# Shaping a nanobody against a sigma factor's helices

A glutamine stood out on the helical surface of the target, a sigma-70 family RNA polymerase sigma factor from Cytophagales: four residues of the starting nanobody made backbone hydrogen bonds with it. None of these binders was made or assayed; all structures and binding effects are predictions.

Target: MSEQVKKIIGLTCDNYELAATNTVESIRCLSVAKASLHQEFVQLIARHQKLIHSLCSLYYPLPEDRKDLFQEIVLQLWKSYPAFNYQSKVTTWLYRVALNTVFARIRKEKARPKTGPLSEKTDQLPALDSERTENSATQELYRAISQLSDEDKAIILLHLDEHSNDEIAAMMNMSRTNISTRMSRIKNRLSKLFKKEML

Starting nanobody: QVQLQESGGGLVQPGGSLRLSCAASGRLSSSNAPSWFRQAPGKEREFVATAFESGDYTFYADSVQGRFTVSRDNAKNTVYLQMNSLKPEDTAVYYCAIFETTGSGEEKEYWGQGTQVTVSS

This is the structural model for those sequences.
Amino acid sequence: MSEQVKKIIGLTCDNYELAATNTVESIRCLSVAKASLHQEFVQLIARHQKLIHSLCSLYYPLPEDRKDLFQEIVLQLWKSYPAFNYQSKVTTWLYRVALNTVFARIRKEKARPKTGPLSEKTDQLPALDSERTENSATQELYRAISQLSDEDKAIILLHLDEHSNDEIAAMMNMSRTNISTRMSRIKNRLSKLFKKEML
Amino acid sequence: QVQLQESGGGLVQPGGSLRLSCAASGRLSSSNAPSWFRQAPGKEREFVATAFESGDYTFYADSVQGRFTVSRDNAKNTVYLQMNSLKPEDTAVYYCAIFETTGSGEEKEYWGQGTQVTVSS
């Protein structure tokens, strides 16, 4: 088996001596591993596509921007999937890669040379069309979430998807204490916006 | 239970085009991931394309990027694969697959019987 083939198959080359003694089986093994990896990846993305879509929508309301970000997230996940070694939960790895991709894109856009005011795009952003028929309380919640920092938006989205503070901390590469403090602040801001207590 | 039926395969010259269809007996939803796979003679089944989120998001194998387009018509419960600039290397049996995760977390997969595509001069 050539050096080029070893580099192509990556981490599966650890059993090269066995593959050399069973050439027909090593060819099948390489083919099976590759096909299985693709199918596993598609199933993983399918399982989590709603949350990935929610991440994209949270930061990029325009459909074309959402599509671009979603494709970039999937590409980054695909590139890193063969090296994923299950030292963490697959969901932790998935959302960590997704969030890193989102934040890298946001940072790149903030560093972009001034070409024109974003107010032109903001003025033409559709009012959250998918939520046009929602009640007033839901609209207020979404408006409040839109005012949060980029990181706090992710924190509350993951919380609403029922991830624990420990899981969110791992996904965001932050301390549990930092997540807990930010979560308390976020909930307090949302509570004040809805006036749900003292009335 | 979902049943899948592919159609549209056939013999085509290099550089030609074909459009495959996959009719699903069940309702396609945004939580499905309708996908196309193919299996050439003597090779393992390989990924071709998938349509996520009601068809708004697509992902392709490197070998077909820019030549193939996957789409879905949710009203007709049908998934399409438009294949352009076909090469002899695209000769295979093409399978439609649908993957879903139930509310209990059970993963299910459904496969069609396949349709033959032959690219030959």

That glutamine was target Gln49, numbering each chain sequentially rather than by an antibody scheme. Each variant mutated the working design, the best binder so far, and was compared with it.

## The loops around target Gln49

The first variant was S31M/F59V/G105Q. Binder Ser31 had made a backbone hydrogen bond with target Gln49, Phe59 had rested against target Val74 and Trp78, and Gly105 had grazed target Arg47. The variant was predicted to bind far worse. No reliable pose emerged, although valine may have been too small to replace the ring.

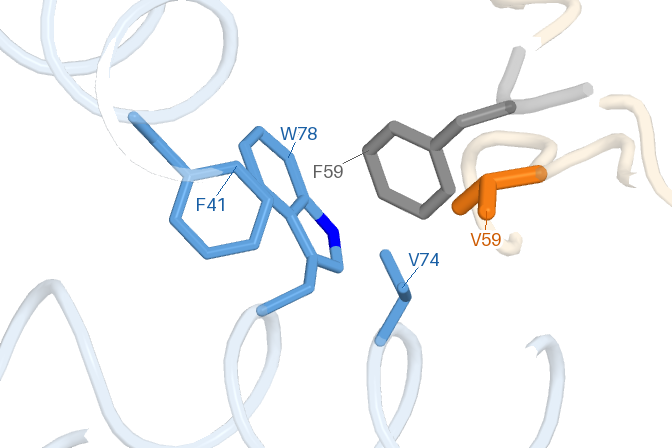
F59V is shown with target Phe41, Val74 and Trp78, the old side chain gray, the new orange and the target blue. These views use one predicted model apiece and draw its polar contacts as dashes; the description keeps to bonds found in a majority of the models.

G55D/G103S replaced two binder glycines that lacked steady target contacts. The computed effect on affinity was strongly detrimental. The binder could not be placed confidently, and contacts offered no explanation.

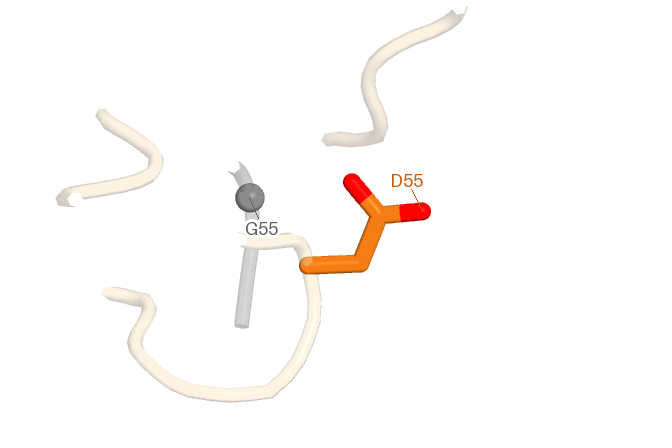
G55D is overlaid on the earlier pose, with no target residue close enough to draw.

E53H/T101D changed binder Glu53, which had touched target Gln49 and His53, and Thr101, which had lain against target Arg47. There was reason to expect much weaker binding. The pose was uncertain, and neither mutation could be blamed alone.

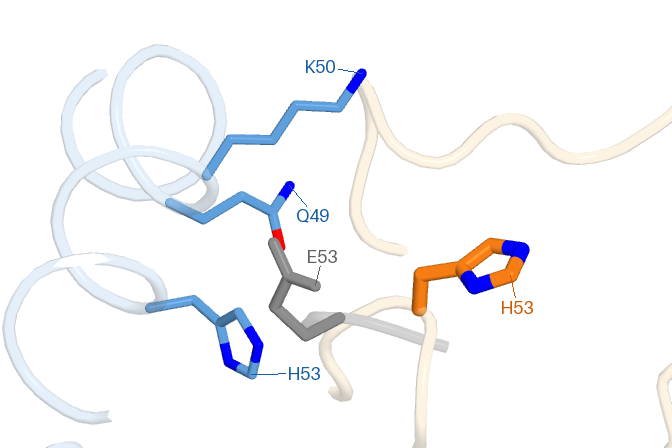
E53H is overlaid on the earlier pose beside target Gln49, Lys50 and His53.

S54Y/G55D altered two CDR2 residues without steady target contacts. The pair was predicted to improve binding and entered the working design. Tyr54 covered target Gln49, Lys50 and His53, and Asp55 formed a salt bridge with target Arg66, plausibly outweighing binder Ser30's lost bond to target Gln49. G55D had also appeared in a losing variant, so its companion mutation evidently mattered.

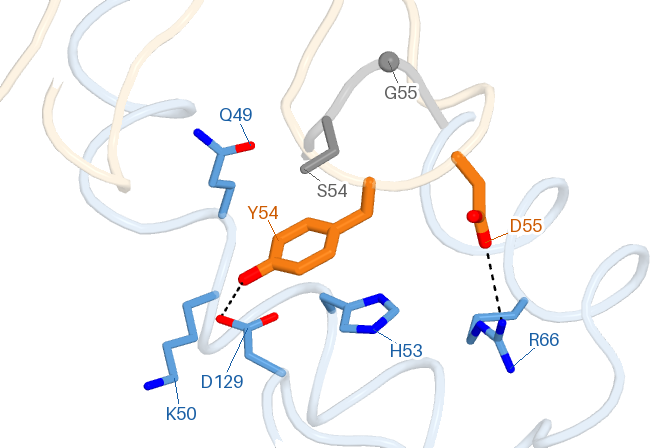
S54Y/G55D is shown in the new pose with target Gln49, Lys50, His53 and Arg66.

## The aromatic residues and their neighbors

N32D/F99S replaced binder Asn32, a backbone partner of target Gln49, and Phe99, which had packed against target Gln39, Val42 and Gln43. The modelled effect on affinity was severely detrimental. Asp32 only brushed target Gln49, Ser99 hydrogen-bonded to target Gln43, and CDR2 contacts rearranged. A small polar group probably compensated poorly for the ring.

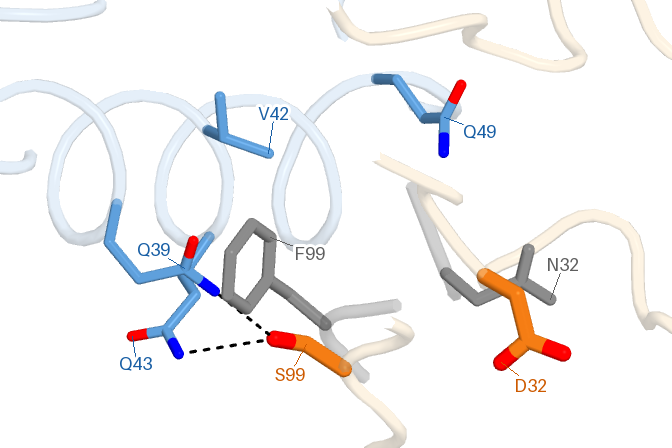
N32D/F99S is shown with target Gln39, Val42, Gln43 and Gln49.

E53N/D56G changed binder Glu53, another backbone partner of target Gln49, and Asp56, which had skimmed target Lys67 and Gln71. Much weaker binding was expected. Asn53 kept the bond, so contacts explained little. Removing two negative charges near a basic surface may have hurt.

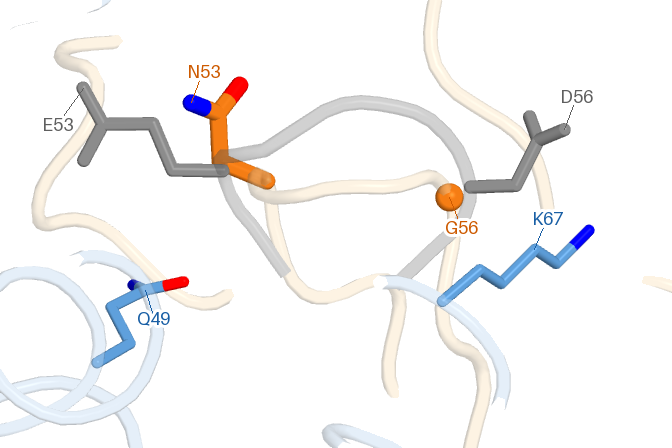
E53N/D56G is shown with target Gln49 and Lys67.

F52T/F59I exchanged two binder rings: Phe52 had contacted target Ile45, Ala46, Gln49 and Phe70, and Phe59 target Phe41, Val74 and Trp78. The variant was predicted to bind far worse. It had no dependable pose, perhaps because the smaller side chains could not cover this largely hydrophobic surface.

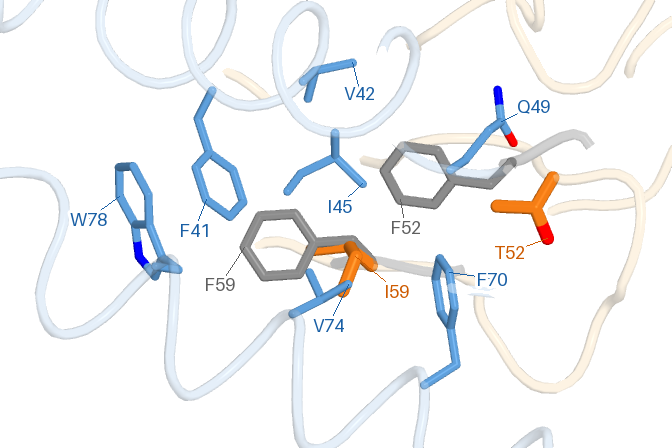
F52T/F59I is overlaid on the earlier pose beside target Phe41, Ile45, Phe70, Val74 and Trp78.

D56S/Y57L replaced the binder's lightly engaged Asp56 and its Tyr57, which had hydrogen-bonded to target His53 and also touched target Arg66, Lys67 and Phe70. The computed effect on affinity was strongly detrimental. Ser56 made a backbone bond with target Gln71, and Leu57 met target Phe70, Gln71 and Val74. The pose shifted, and binder Asn32 and Glu53 lost their bonds to target Gln49, a likely cost.

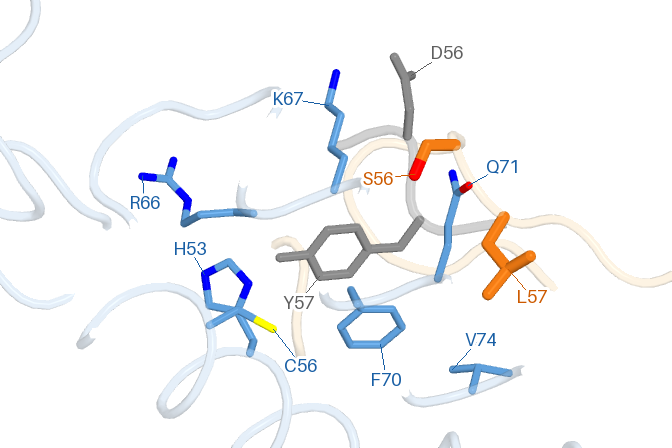
D56S/Y57L is shown with target His53, Lys67, Phe70, Gln71 and Val74.

F59V/T101E changed the binder's ring against target Phe41, Val74 and Trp78 and its threonine against target Arg47. There was reason to expect much weaker binding. No trustworthy pose resulted, again suggesting that position 59 needed bulk, though Thr101 may also have mattered.

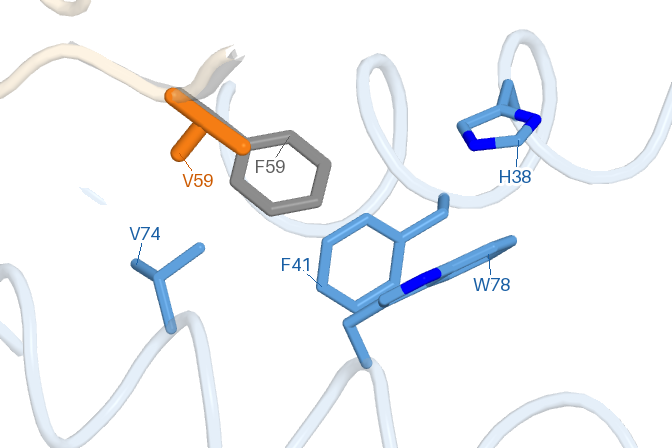
F59V is overlaid on the earlier pose beside target His38, Phe41, Val74 and Trp78.

## The CDR2 and CDR3 flanks

Y57V/E107Y replaced binder Tyr57, bonded to target His53, and Glu107, salt-bridged to target Arg47. The pair was predicted to improve binding and joined the working design. Val57 sat against target Phe70 and Gln71, and Tyr107 against target Gln43 and Arg47, while binder Phe52 left target Ala46 and Phe70. New packing may have repaid the lost polar bonds, but neither mutation was tried alone.

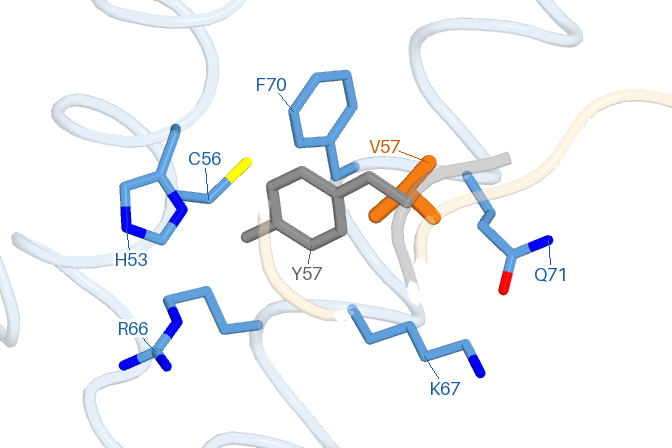
Y57V is shown with target His53, Arg66, Lys67, Phe70 and Gln71.

E53Q/Y54N/V57T altered the binder's Glu53, bonded to target Gln49, its ring over target Gln49, Lys50 and His53, and its valine against target Phe70 and Gln71. The modelled effect on affinity was severely detrimental. The pose was unresolved; losing both charge and nonpolar surface was a possible cause.

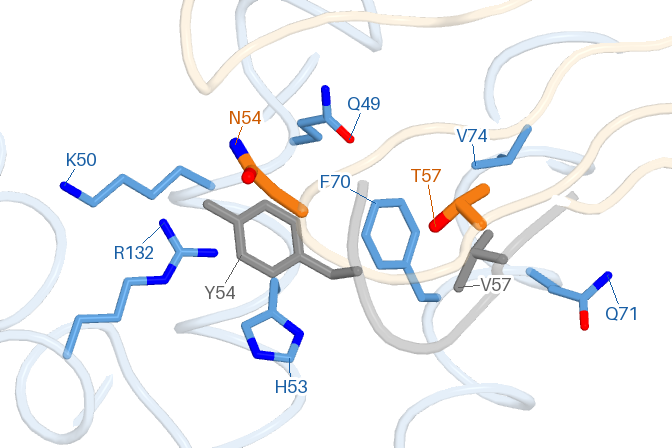
Y54N/V57T is overlaid on the earlier pose beside target Gln49, Lys50, His53, Phe70 and Gln71.

Y54V/T58S/K108R changed the same binder ring, along with Thr58, a backbone partner of target Gln71, and Lys108, which had no steady contact. Weaker binding was expected. Val54 touched target Gln49, His53 and Phe70 but missed Lys50, and binder Ser58 scarcely reached target Gln71. Either loss could have contributed.

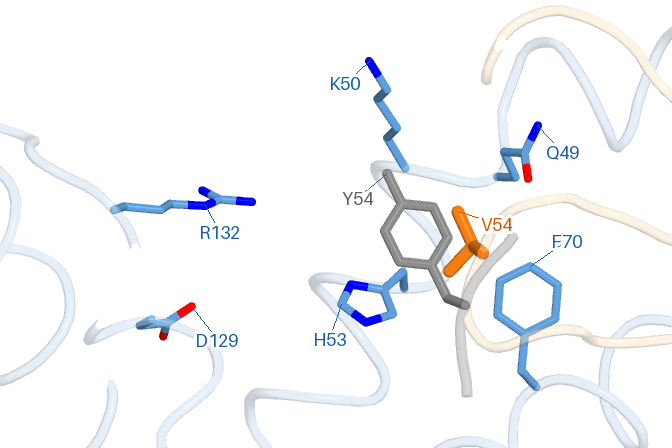
Y54V is shown with target Gln49, Lys50, His53 and Phe70.

## The central contacts and their surroundings

P34M/T102P/K108Y changed three binder residues without steady target contacts. The variant was predicted to bind better and became the working design. The new residues made no lasting contacts either, but the pose shifted and binder Phe52 regained target Ala46. Removing one proline and adding another may have reshaped the loops.

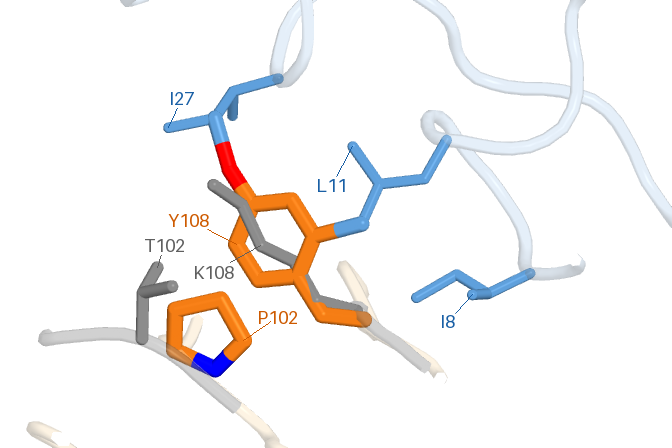
T102P/K108Y is shown in the new pose with target Ile8, Leu11 and Ile27.

F52Y/F59I replaced binder Phe52, then against target Val42, Ile45 and Ala46, and Phe59, against target His38, Phe41, Val42, Val74 and Trp78. The computed effect on affinity was strongly detrimental. The binder docked differently, with Tyr52 hydrogen-bonding to target Glu40 and Tyr81, and Ile59 lying around target Leu44. The two phenylalanines had probably helped set its orientation.

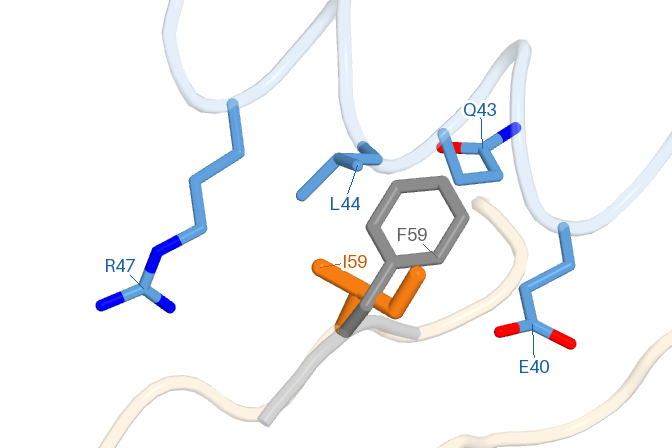
F59I is shown in the new pose with target Glu40, Gln43, Leu44 and Arg47.

S31Y/S35F enlarged binder Ser31, which had hydrogen-bonded to target Gln49 and the backbone of target Ala46, and Ser35, which had grazed target Val42. There was reason to expect much weaker binding. In a different pose, Tyr31 met target Lys50 and Phe35 met target Val42. The previous arrangement may have lacked room for the rings.

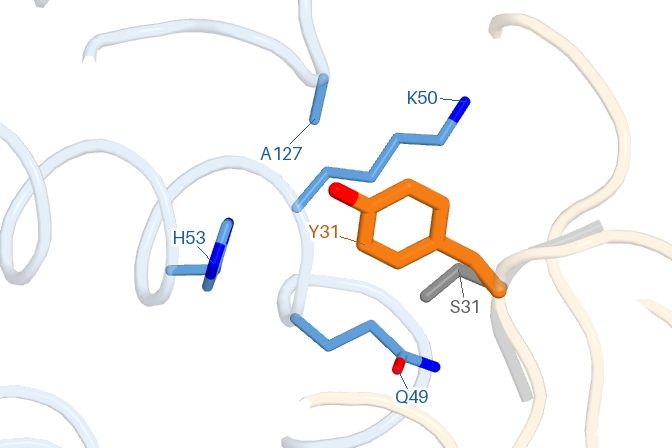
S31Y is shown in the new pose with target Gln49, Lys50 and His53.

## The whole interface

The best design carried P34M/S54Y/G55D/Y57V/T102P/E107Y/K108Y. Its interface was confidently modelled, and it was predicted to bind far better than the starting nanobody.

Final nanobody: QVQLQESGGGLVQPGGSLRLSCAASGRLSSSNAMSWFRQAPGKEREFVATAFEYDDVTFYADSVQGRFTVSRDNAKNTVYLQMNSLKPEDTAVYYCAIFETPGSGEYYEYWGQGTQVTVSS

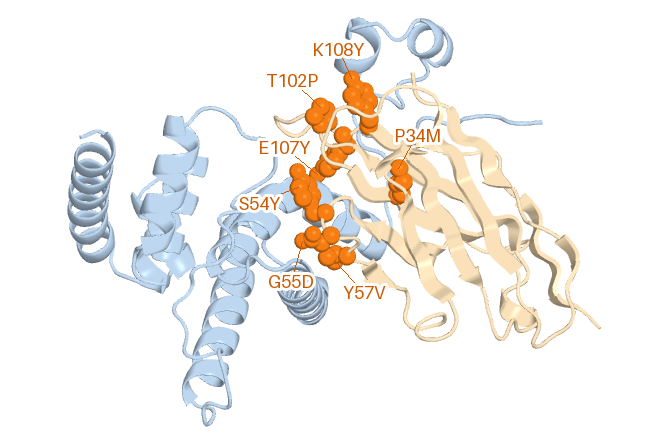
The final complex shows the target pale blue, the binder pale orange and the mutated side chains as orange spheres.

The predictions favored phenylalanines at binder positions 52, 59 and 99, covering the target surface around Val42 and across to Trp78. They also favored hydrogen bonds to target Gln49 from binder Ser31, Asn32 and Glu53. Around this core, the preferred binder had tyrosine at 54 against target Lys50 and His53, aspartate at 55 facing target Arg66, a compact valine at 57 against target Phe70, and tyrosine at 107 against target Ile9 and Gln43.

The predictions argued against shrinking the core rings, enlarging binder Ser31 and Ser35, removing the acids at 53 and 56, or adding one at 101. Because every variant combined mutations, these preferences remained inferences about individual positions.